The target was a TIGR01741 family protein from Staphylococcus, possibly a single domain of it.

Target sequence: MTFEEKLSQMYNKIASEISGMIPVEWEQVFTIAYVTDQAGEVIFNYTKPGSDELNYYSDIPKDCNVSKDIFKNSWYKVYRMFEELRETFKEEELEPWTSCEFDFTRDGKLNVSFDYIDWVNSEFG

Starting nanobody, numbered sequentially along the chain: EVQLVESGGGLVQAGGSLRLSCVASGIDIENYIMAWYRQPPGNERDWVATIIGSNTHYADSVKGRFTVSRDNAKNTLYLQMNSLEPEDTATYYCWDFVNKIWGQGTLVTVSS

Backbone model:
């Protein structure tokens, strides 16, 4: 399996899991993941069809009557997927990114971009 | 290599039904985000429907009439089209969302 094929599988799984955490119709999803070797953060916000208003992922349990425990478990699963994505970069001897912007729309547009801290310009091995 | 092959298009009278198929190879469709687009004669490709995980999404023009689904054992994406209208006449394409790959298309003609 090539690096690109592995990325494609991982991108599909991430988008599918995030979509499953949003129990209402959405148009756009904006995701950012920050990943370190020990901890990280995943934030995603969405718009509803016909609106540019952002709906925050942290409000889903309250606004949509979703179990906080179920939501946390799904969140952790998404976080692990981003960790695995970062590990794939390390396995390919690529610089591990520090944040990943992962935006997608219901009509089939996906934008994935990676950011690196200043140590990106430092010596790699 | 990822390949998508659509089939099931044809000539149908208004009010009729048709089921399109998109057979995928080189991917496991169960874990993939897939969509249907259509290109009416002389127009741009328009989004029709998306399946992502267990969720489905539809363009307003087809909601309630069209249903997207998949058969993971056959690695096949389906579009069930009911209550067809002449405005549904188009070449229908399946779309691999992540790899950005189109099928070759299947023509649907709806006569009045």
């Amino acid at each position: 399996m090539t690096f690109e094929e592995k990325l494609s599988q991982m991108y599909n799984k991430i988008a599918s899991e995030i979509s499953g955490m949003i129990p209402v119709e959405w148009e756009q999803v904006f995701t950012i993941a920050y990943v370190t070797d020990q901890a990280g953060e995943v934030i995603f916000n969405y718009t509803k069809p016909g609106s540019d208003e952002l709906n925050y992922y942290s409000d889903i349990p309250k606004d949509c009557n979703v179990s906080k425990d179920i939501f946390k478990n799904s969140w952790y699963k998404v976080y692990r997927m981003f960790e695995e994505l970062r590990e794939t970069f390390k396995e390919e001897e690529l610089e591990p990114w520090t944040s990943c912007e992962f935006d997608f729309t219901r009509d089939g547009k996906l934008n994935v971009s990676f950011d690196y801290i200043d140590w990106v310009n430092s010596e790699f091995g | 290599e990822v390949q998508l092959v659509e089939s099931g298009g044809g000539l149908v009278q208004a009010g009729g039904s048709l089921r399109l198929s998109c057979v995928a190879s080189g991917i496991d469709i169960e874990n993939y985000i897939m969509a249907w687009y259509r290109q009416p004669p002389g127009n741009e490709r328009d989004w029709v429907a998306t399946i992502i995980g267990s969720n489905t999404h539809y363009a307003d023009s087809v909601k309630g009439r069209f249903t997207v689904s998949r058969d993971n054992a056959k690695n096949t994406l389906y579009l069930q089209m009911n209550s067809l209208e002449p405005e549904d006449t188009a070449t229908y394409y399946c779309w691999d969302f992540v790899n950005k790959i189109w099928g070759q298309g299947t023509l649907v003609t709806v006569s009045s």

All structures and changes in binding described here were computed, not measured.

Candidate 1 combined Y32->N and H57->Y, and the calculation rated it about level with the starting design, which remained the template. In CDR1, Y32 had rested against target Q9 and N12, whereas asparagine kept only N12 and hydrogen-bonded to it. In CDR2, Y57 preserved the histidine's packing on target W26 and R106 and added a hydrogen bond to W26. Binder N55 lost its bonds to target S19, so gains and losses may have cancelled.

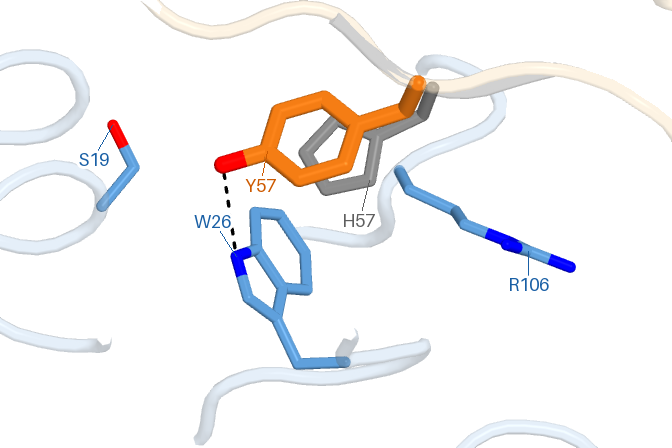
H57->Y near target S19, W26 and R106, with the old side chain gray, the new one orange and target residues blue. In every panel, a dashed line is a polar contact in that particular model; a bond that most other predictions lack is treated as absent in the text.

Candidate 2, I52->L with G53->L, was strongly disfavored by the calculation and had no reliable pose. I52 of CDR2 had sat among target A15, S16, S19, W26 and F104, a largely nonpolar patch, while G53 only grazed S16. Leucine's different branching, or new bulk in place of glycine, may have spoiled that fit.

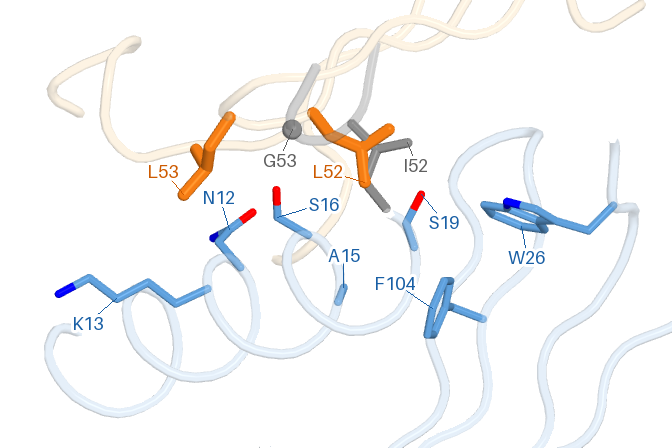
I52->L and G53->L beside target A15, S16, S19, W26 and F104.

The calculation disfavored candidate 3, which carried N31->Y, Y32->S and F97->Y. Y31 made a backbone hydrogen bond to target N12, but S32 gave up the old tyrosine's packing. In CDR3, F97 had lain against target F104, G108, K109 and L110; Y97 packed only on G108 and hydrogen-bonded to the backbone from T105 to G108. These polar gains, and a new bond from binder G53 to target S16, apparently did not make up for the accompanying changes.

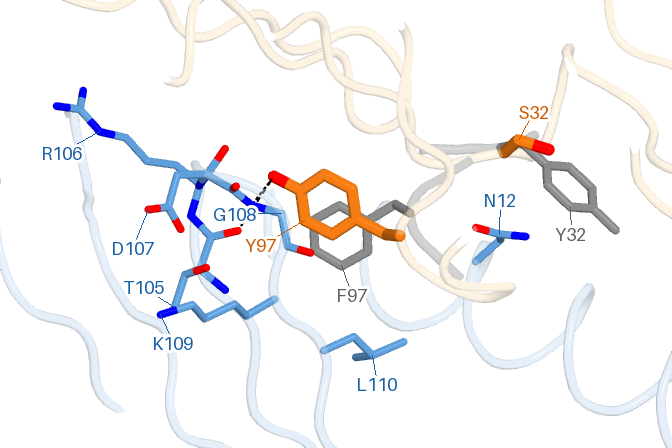
F97->Y and Y32->S with target N12 and the stretch from T105 to L110.

I52->V and V98->L made up candidate 4, which was heavily disfavored. No dependable complex was predicted. Valine removed a carbon from position 52, while leucine added one where V98 of CDR3 had met target S8, Y11, N12 and L110. Both kept their hydrophobic character, which suggested that shape mattered at one or both sites.

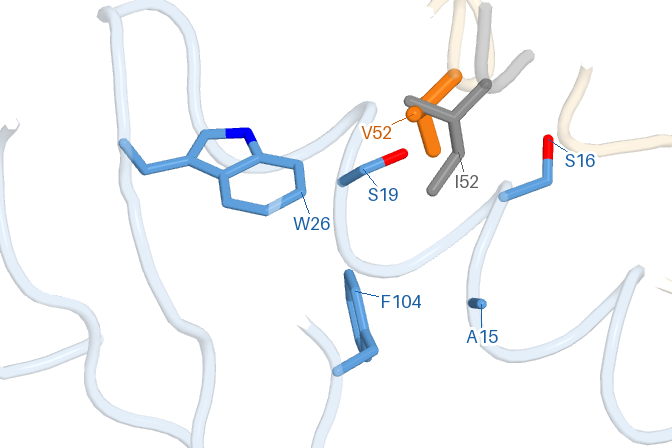
I52->V among target A15, S16, S19, W26 and F104.

Candidate 5 paired N31->T with V98->Q and was also strongly disfavored, leaving the pose uncertain. N31 had only brushed target N12, K13 and S16. The likelier cause was therefore the long, polar glutamine in valine's place against the target helix, though it was not tested alone.

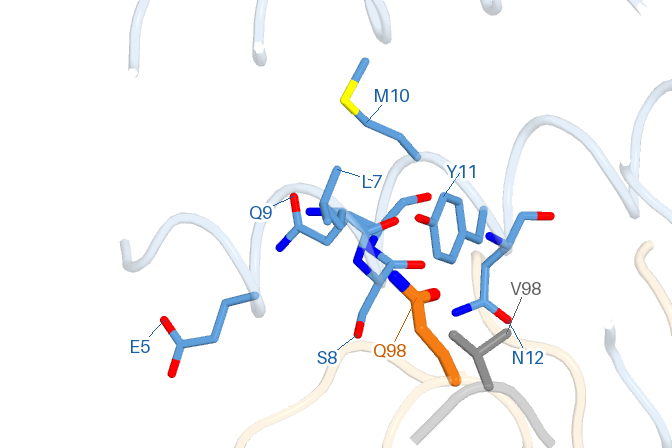
V98->Q overlaid on the template's pose, near target S8, Y11 and N12.

With I33->L, I52->T and V98->Q, candidate 6 fell far behind the template in the calculation. The model could not place it with confidence. I33 had bonded to target N12 through its backbone, which leucine could in principle also do. The other two mutations put polar groups at packing positions and seemed more disruptive.

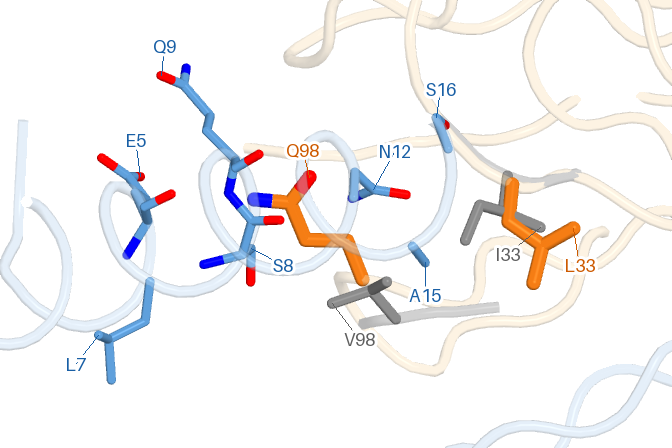
V98->Q and I33->L superimposed on the template's pose, near target S8, Q9, N12 and S16.

Candidate 7, G53->D plus V98->I, was sharply disfavored and yielded no trustworthy pose. Aspartate brought charge and reduced backbone freedom next to target S16, and isoleucine needed more room than valine near target Y11 and L110. Either could have been responsible.

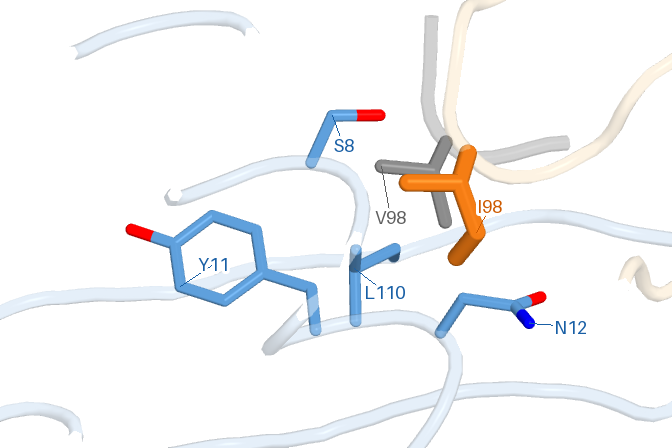
V98->I facing target S8, Y11, N12 and L110.

Y32->Q, I52->V and N55->Y went into candidate 8, and the calculation strongly disfavored them. The binding arrangement was unresolved. N55 had hydrogen-bonded to both the side chain and backbone of target S19, a geometry tyrosine was unlikely to reproduce. The packing residues at 32 and 52 had changed too, so the cause stayed open.

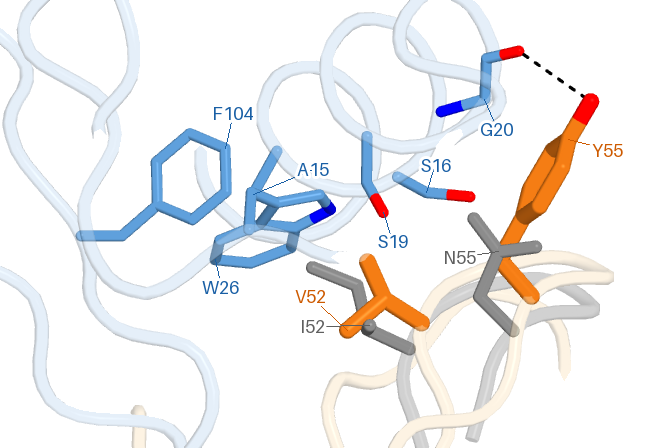
I52->V and N55->Y near target S16, S19, G20, W26 and F104.

Candidate 9 introduced I52->F and V98->F and was disfavored by a wide margin. It had no credible pose. Rings had replaced two compact side chains that already lay against the target helix, so crowding was a plausible explanation.

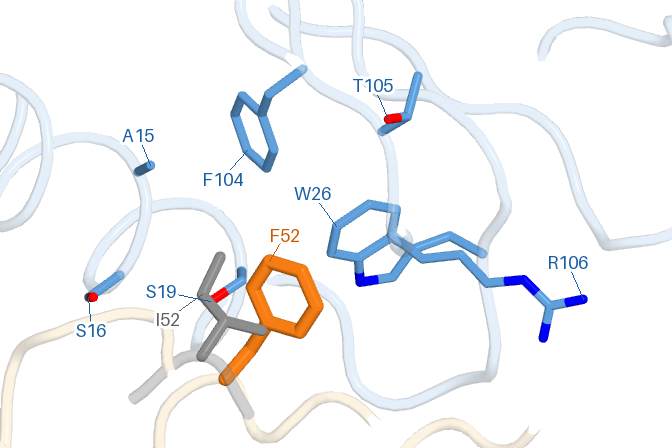
I52->F next to target A15, S19, W26, F104 and R106.

Candidate 10, with Y32->T, S54->G and Y58->W, was favored by the calculation and became the template. T32 only grazed target N12, where tyrosine had packed. In CDR2, position 54 had no stable target contact before or after, and position 58 stayed at the edge of target R106. Binder N55 lost its bonds to target S19, while framework K63 no longer sat close to the like-charged target R106. Reduced repulsion or a changed loop shape may have helped, but the contacts did not clearly explain the gain.

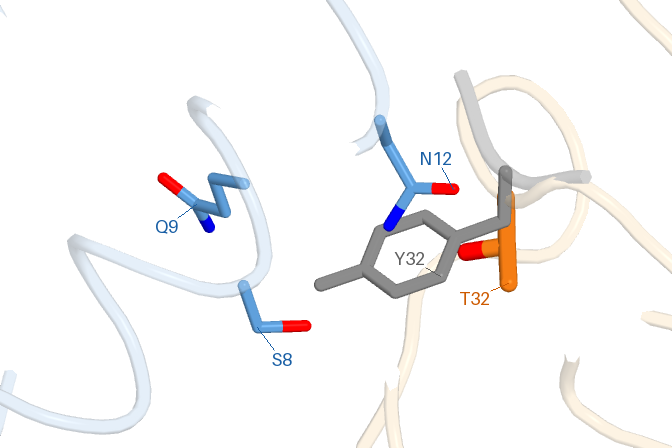
Y32->T beside target S8, Q9 and N12.

N31->H, F97->Y and V98->S left candidate 11 strongly disfavored, without a convincing pose. N31 had been peripheral, but the two CDR3 mutations added hydroxyls to residues that had packed around target L110. Burying those polar groups may have been costly.

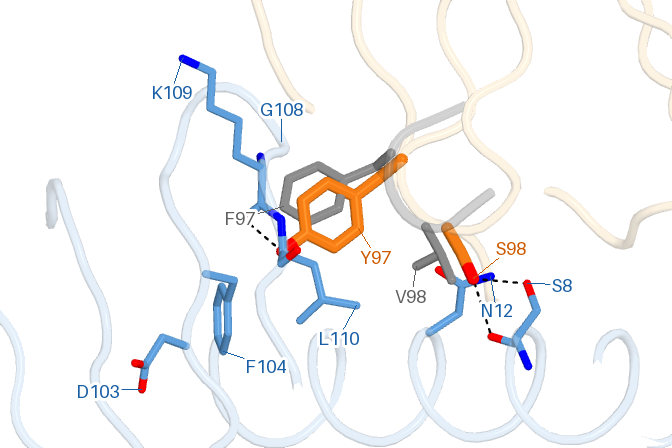
F97->Y and V98->S near target S8, N12, F104, G108, K109 and L110.

Candidate 12 changed CDR3 with F97->V, N99->D and K100->R; the calculation favored it, and all three were carried forward. V97 retained target G108 and K109 but released F104 and L110. D99 kept the asparagine's hydrogen bond to target S8. R100 kept the lysine's bond to the backbone of target L110 and added one to N111, as suits arginine's several donor groups. Elsewhere, binder N31 gained packing on target Q9, while I33 lost its bond to target N12 and I52 its packing on target S16. The extra arginine bond may have contributed, though no mutation was isolated.

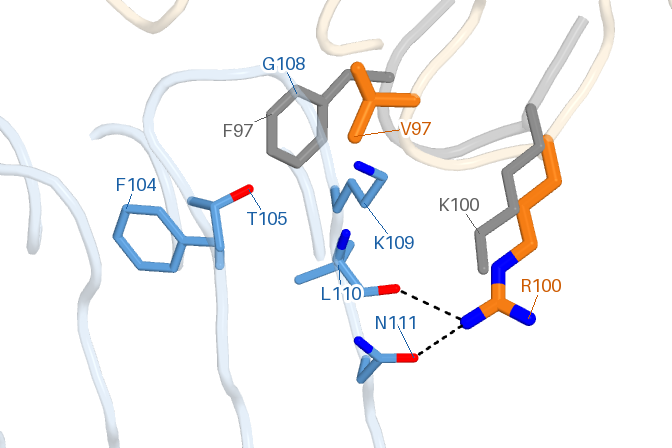
F97->V and K100->R along target F104 and G108 to N111.

The calculation strongly disfavored T50->W, H57->E and D99->L in candidate 13. No pose could be trusted. T50 of CDR2 had bonded to the backbone of target R106 and G108, and D99 to target S8; tryptophan was far bulkier than threonine, and leucine had no polar group. Glutamate also removed the ring that had lain on target W26 and R106.

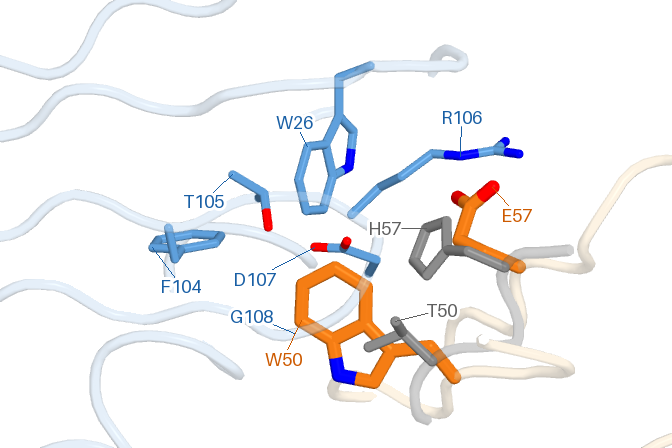
T50->W and H57->E around target W26, R106, D107 and G108.

Candidate 14 (I33->K, H57->Y and D99->Y) was likewise heavily disfavored, and its placement was uncertain. Y57 had been tolerated in candidate 1, so suspicion fell on the other two mutations. Lysine put a charge where I33 had packed on target N12, and tyrosine replaced the short acceptor bonded to target S8.

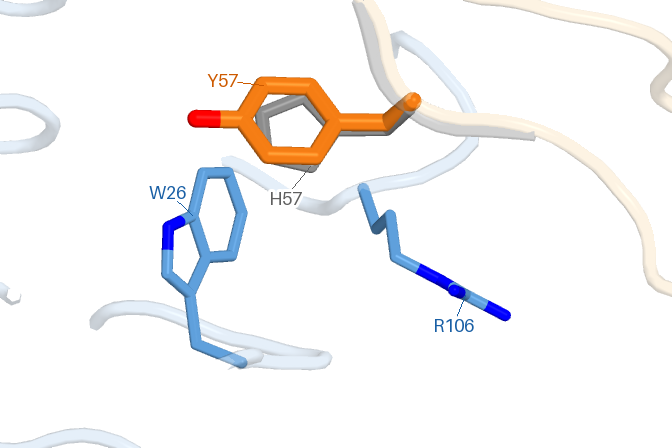
H57->Y laid over the template's pose, beside target W26 and R106.

I52->T with R100->V, candidate 15, was strongly disfavored by the calculation. It produced no reliable complex. Threonine offered less nonpolar surface to target A15 and F104, and valine could not replace arginine's side-chain hydrogen bonding near target L110 and N111.

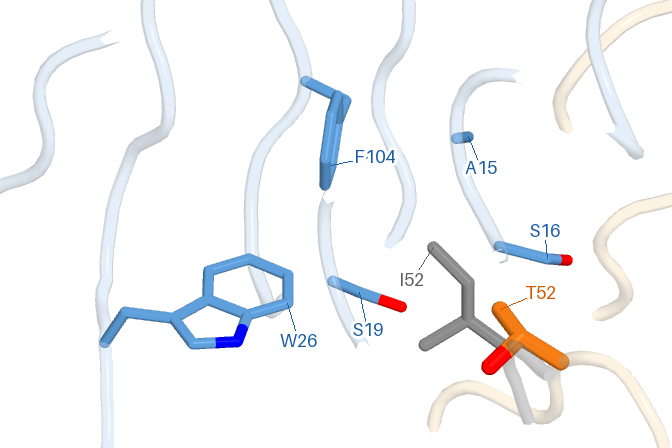
I52->T shown on the template's pose, among target A15, S16, S19, W26 and F104.

Candidate 16 carried N31->S and V98->A and was favored, taking over as the template. S31 gave up packing on target Q9 and only brushed N12. A98 kept target S8 but lost valine's contacts with Y11 and L110, and binder I33 regained its backbone bond to target N12. The smaller side chains may have let the loops settle more comfortably against the helix. Serine at 98 had been disfavored in different company, so small size was no guarantee.

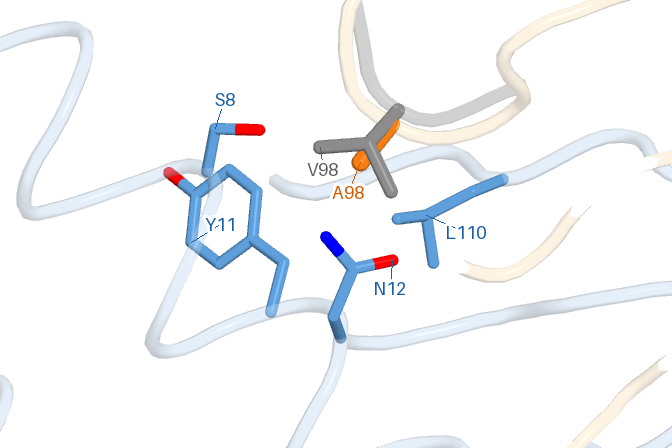
V98->A facing target S8, Y11, N12 and L110.

For candidate 17, T32->E and R100->Y, the calculation was strongly unfavorable. E32 gained a hydrogen bond to target N12, and binder K63, which had returned to the vicinity of target R106, moved clear again. Y100, however, only skimmed target L110 and lost both of arginine's bonds, to the L110 backbone and to N111. That loss probably outweighed the gains, although the new negative charge could also have hurt.

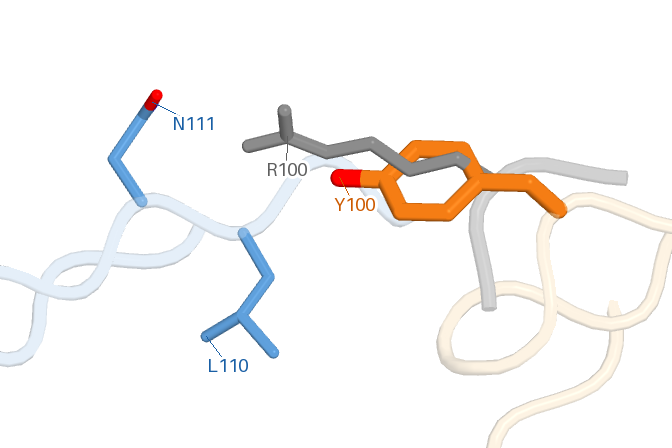
R100->Y beside target L110 and N111.

I33->H, W58->R and V97->K gave candidate 18, disfavored by a large margin and lacking a dependable pose. In the template, I33 had packed on target N12, W58 had made a backbone bond to target R106, and V97 had lain on target G108 and K109. The new positive charges near R106 and K109 may have been repelled.

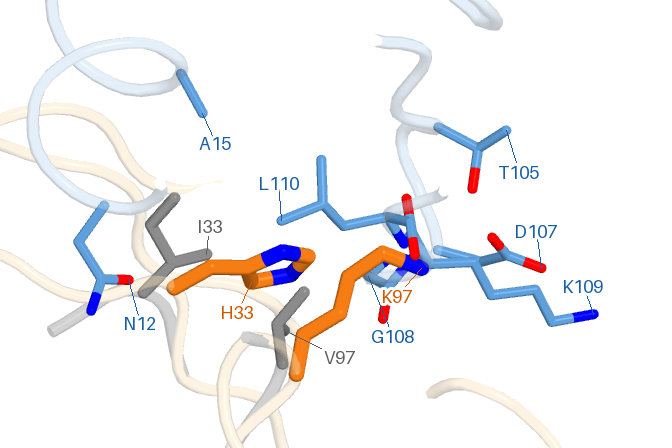
V97->K and I33->H overlaid on the template's pose, near target N12, G108, K109 and L110.

The best design overall was candidate 16, which had a confidently predicted interface and was strongly favored over the start by the calculation. It carried N31->S, Y32->T, S54->G, Y58->W, F97->V, V98->A, N99->D and K100->R.

Final sequence: EVQLVESGGGLVQAGGSLRLSCVASGIDIESTIMAWYRQPPGNERDWVATIIGGNTHWADSVKGRFTVSRDNAKNTLYLQMNSLEPEDTATYYCWDVADRIWGQGTLVTVSS

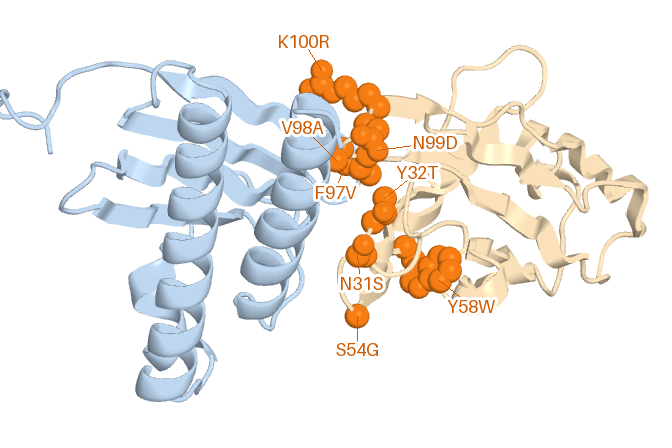
The final complex, with the target pale blue, the binder pale orange and side chains that differ from the start as orange spheres.

The predictions favored a binder that lined the target's R106 to N111 segment with hydrogen bonds, mostly to its backbone. Binder Y37 bonded to target D107, T50 to R106 and G108, the W58 backbone to R106, and W95 to G108. R100 supplied a long donor for target L110 and N111. Around these, binder W47 packed on target R106 and D107, H57 set a ring against target W26 and R106 (tyrosine was also tolerated), and K63 formed a salt bridge with target E25.

Against the target helix, the predictions favored compact side chains. Binder I52 covered target A15, S19, W26 and F104, and every candidate that replaced it lost its pose, though always alongside other mutations. I33 held target N12, while A98 and the short acceptor D99 met target S8. Small residues sufficed at binder 31 and 32, as did valine at 97 against target G108 and K109.

The calculation disfavored combinations that replaced I52, enlarged G53, put larger or polar residues at 98, added a hydroxyl or charge at 97, or removed the hydrogen-bonding side chains at 50, 99 or 100. Since mutations always came in groups, these preferences remained inferences, and additional contacts did not by themselves mean better predicted binding.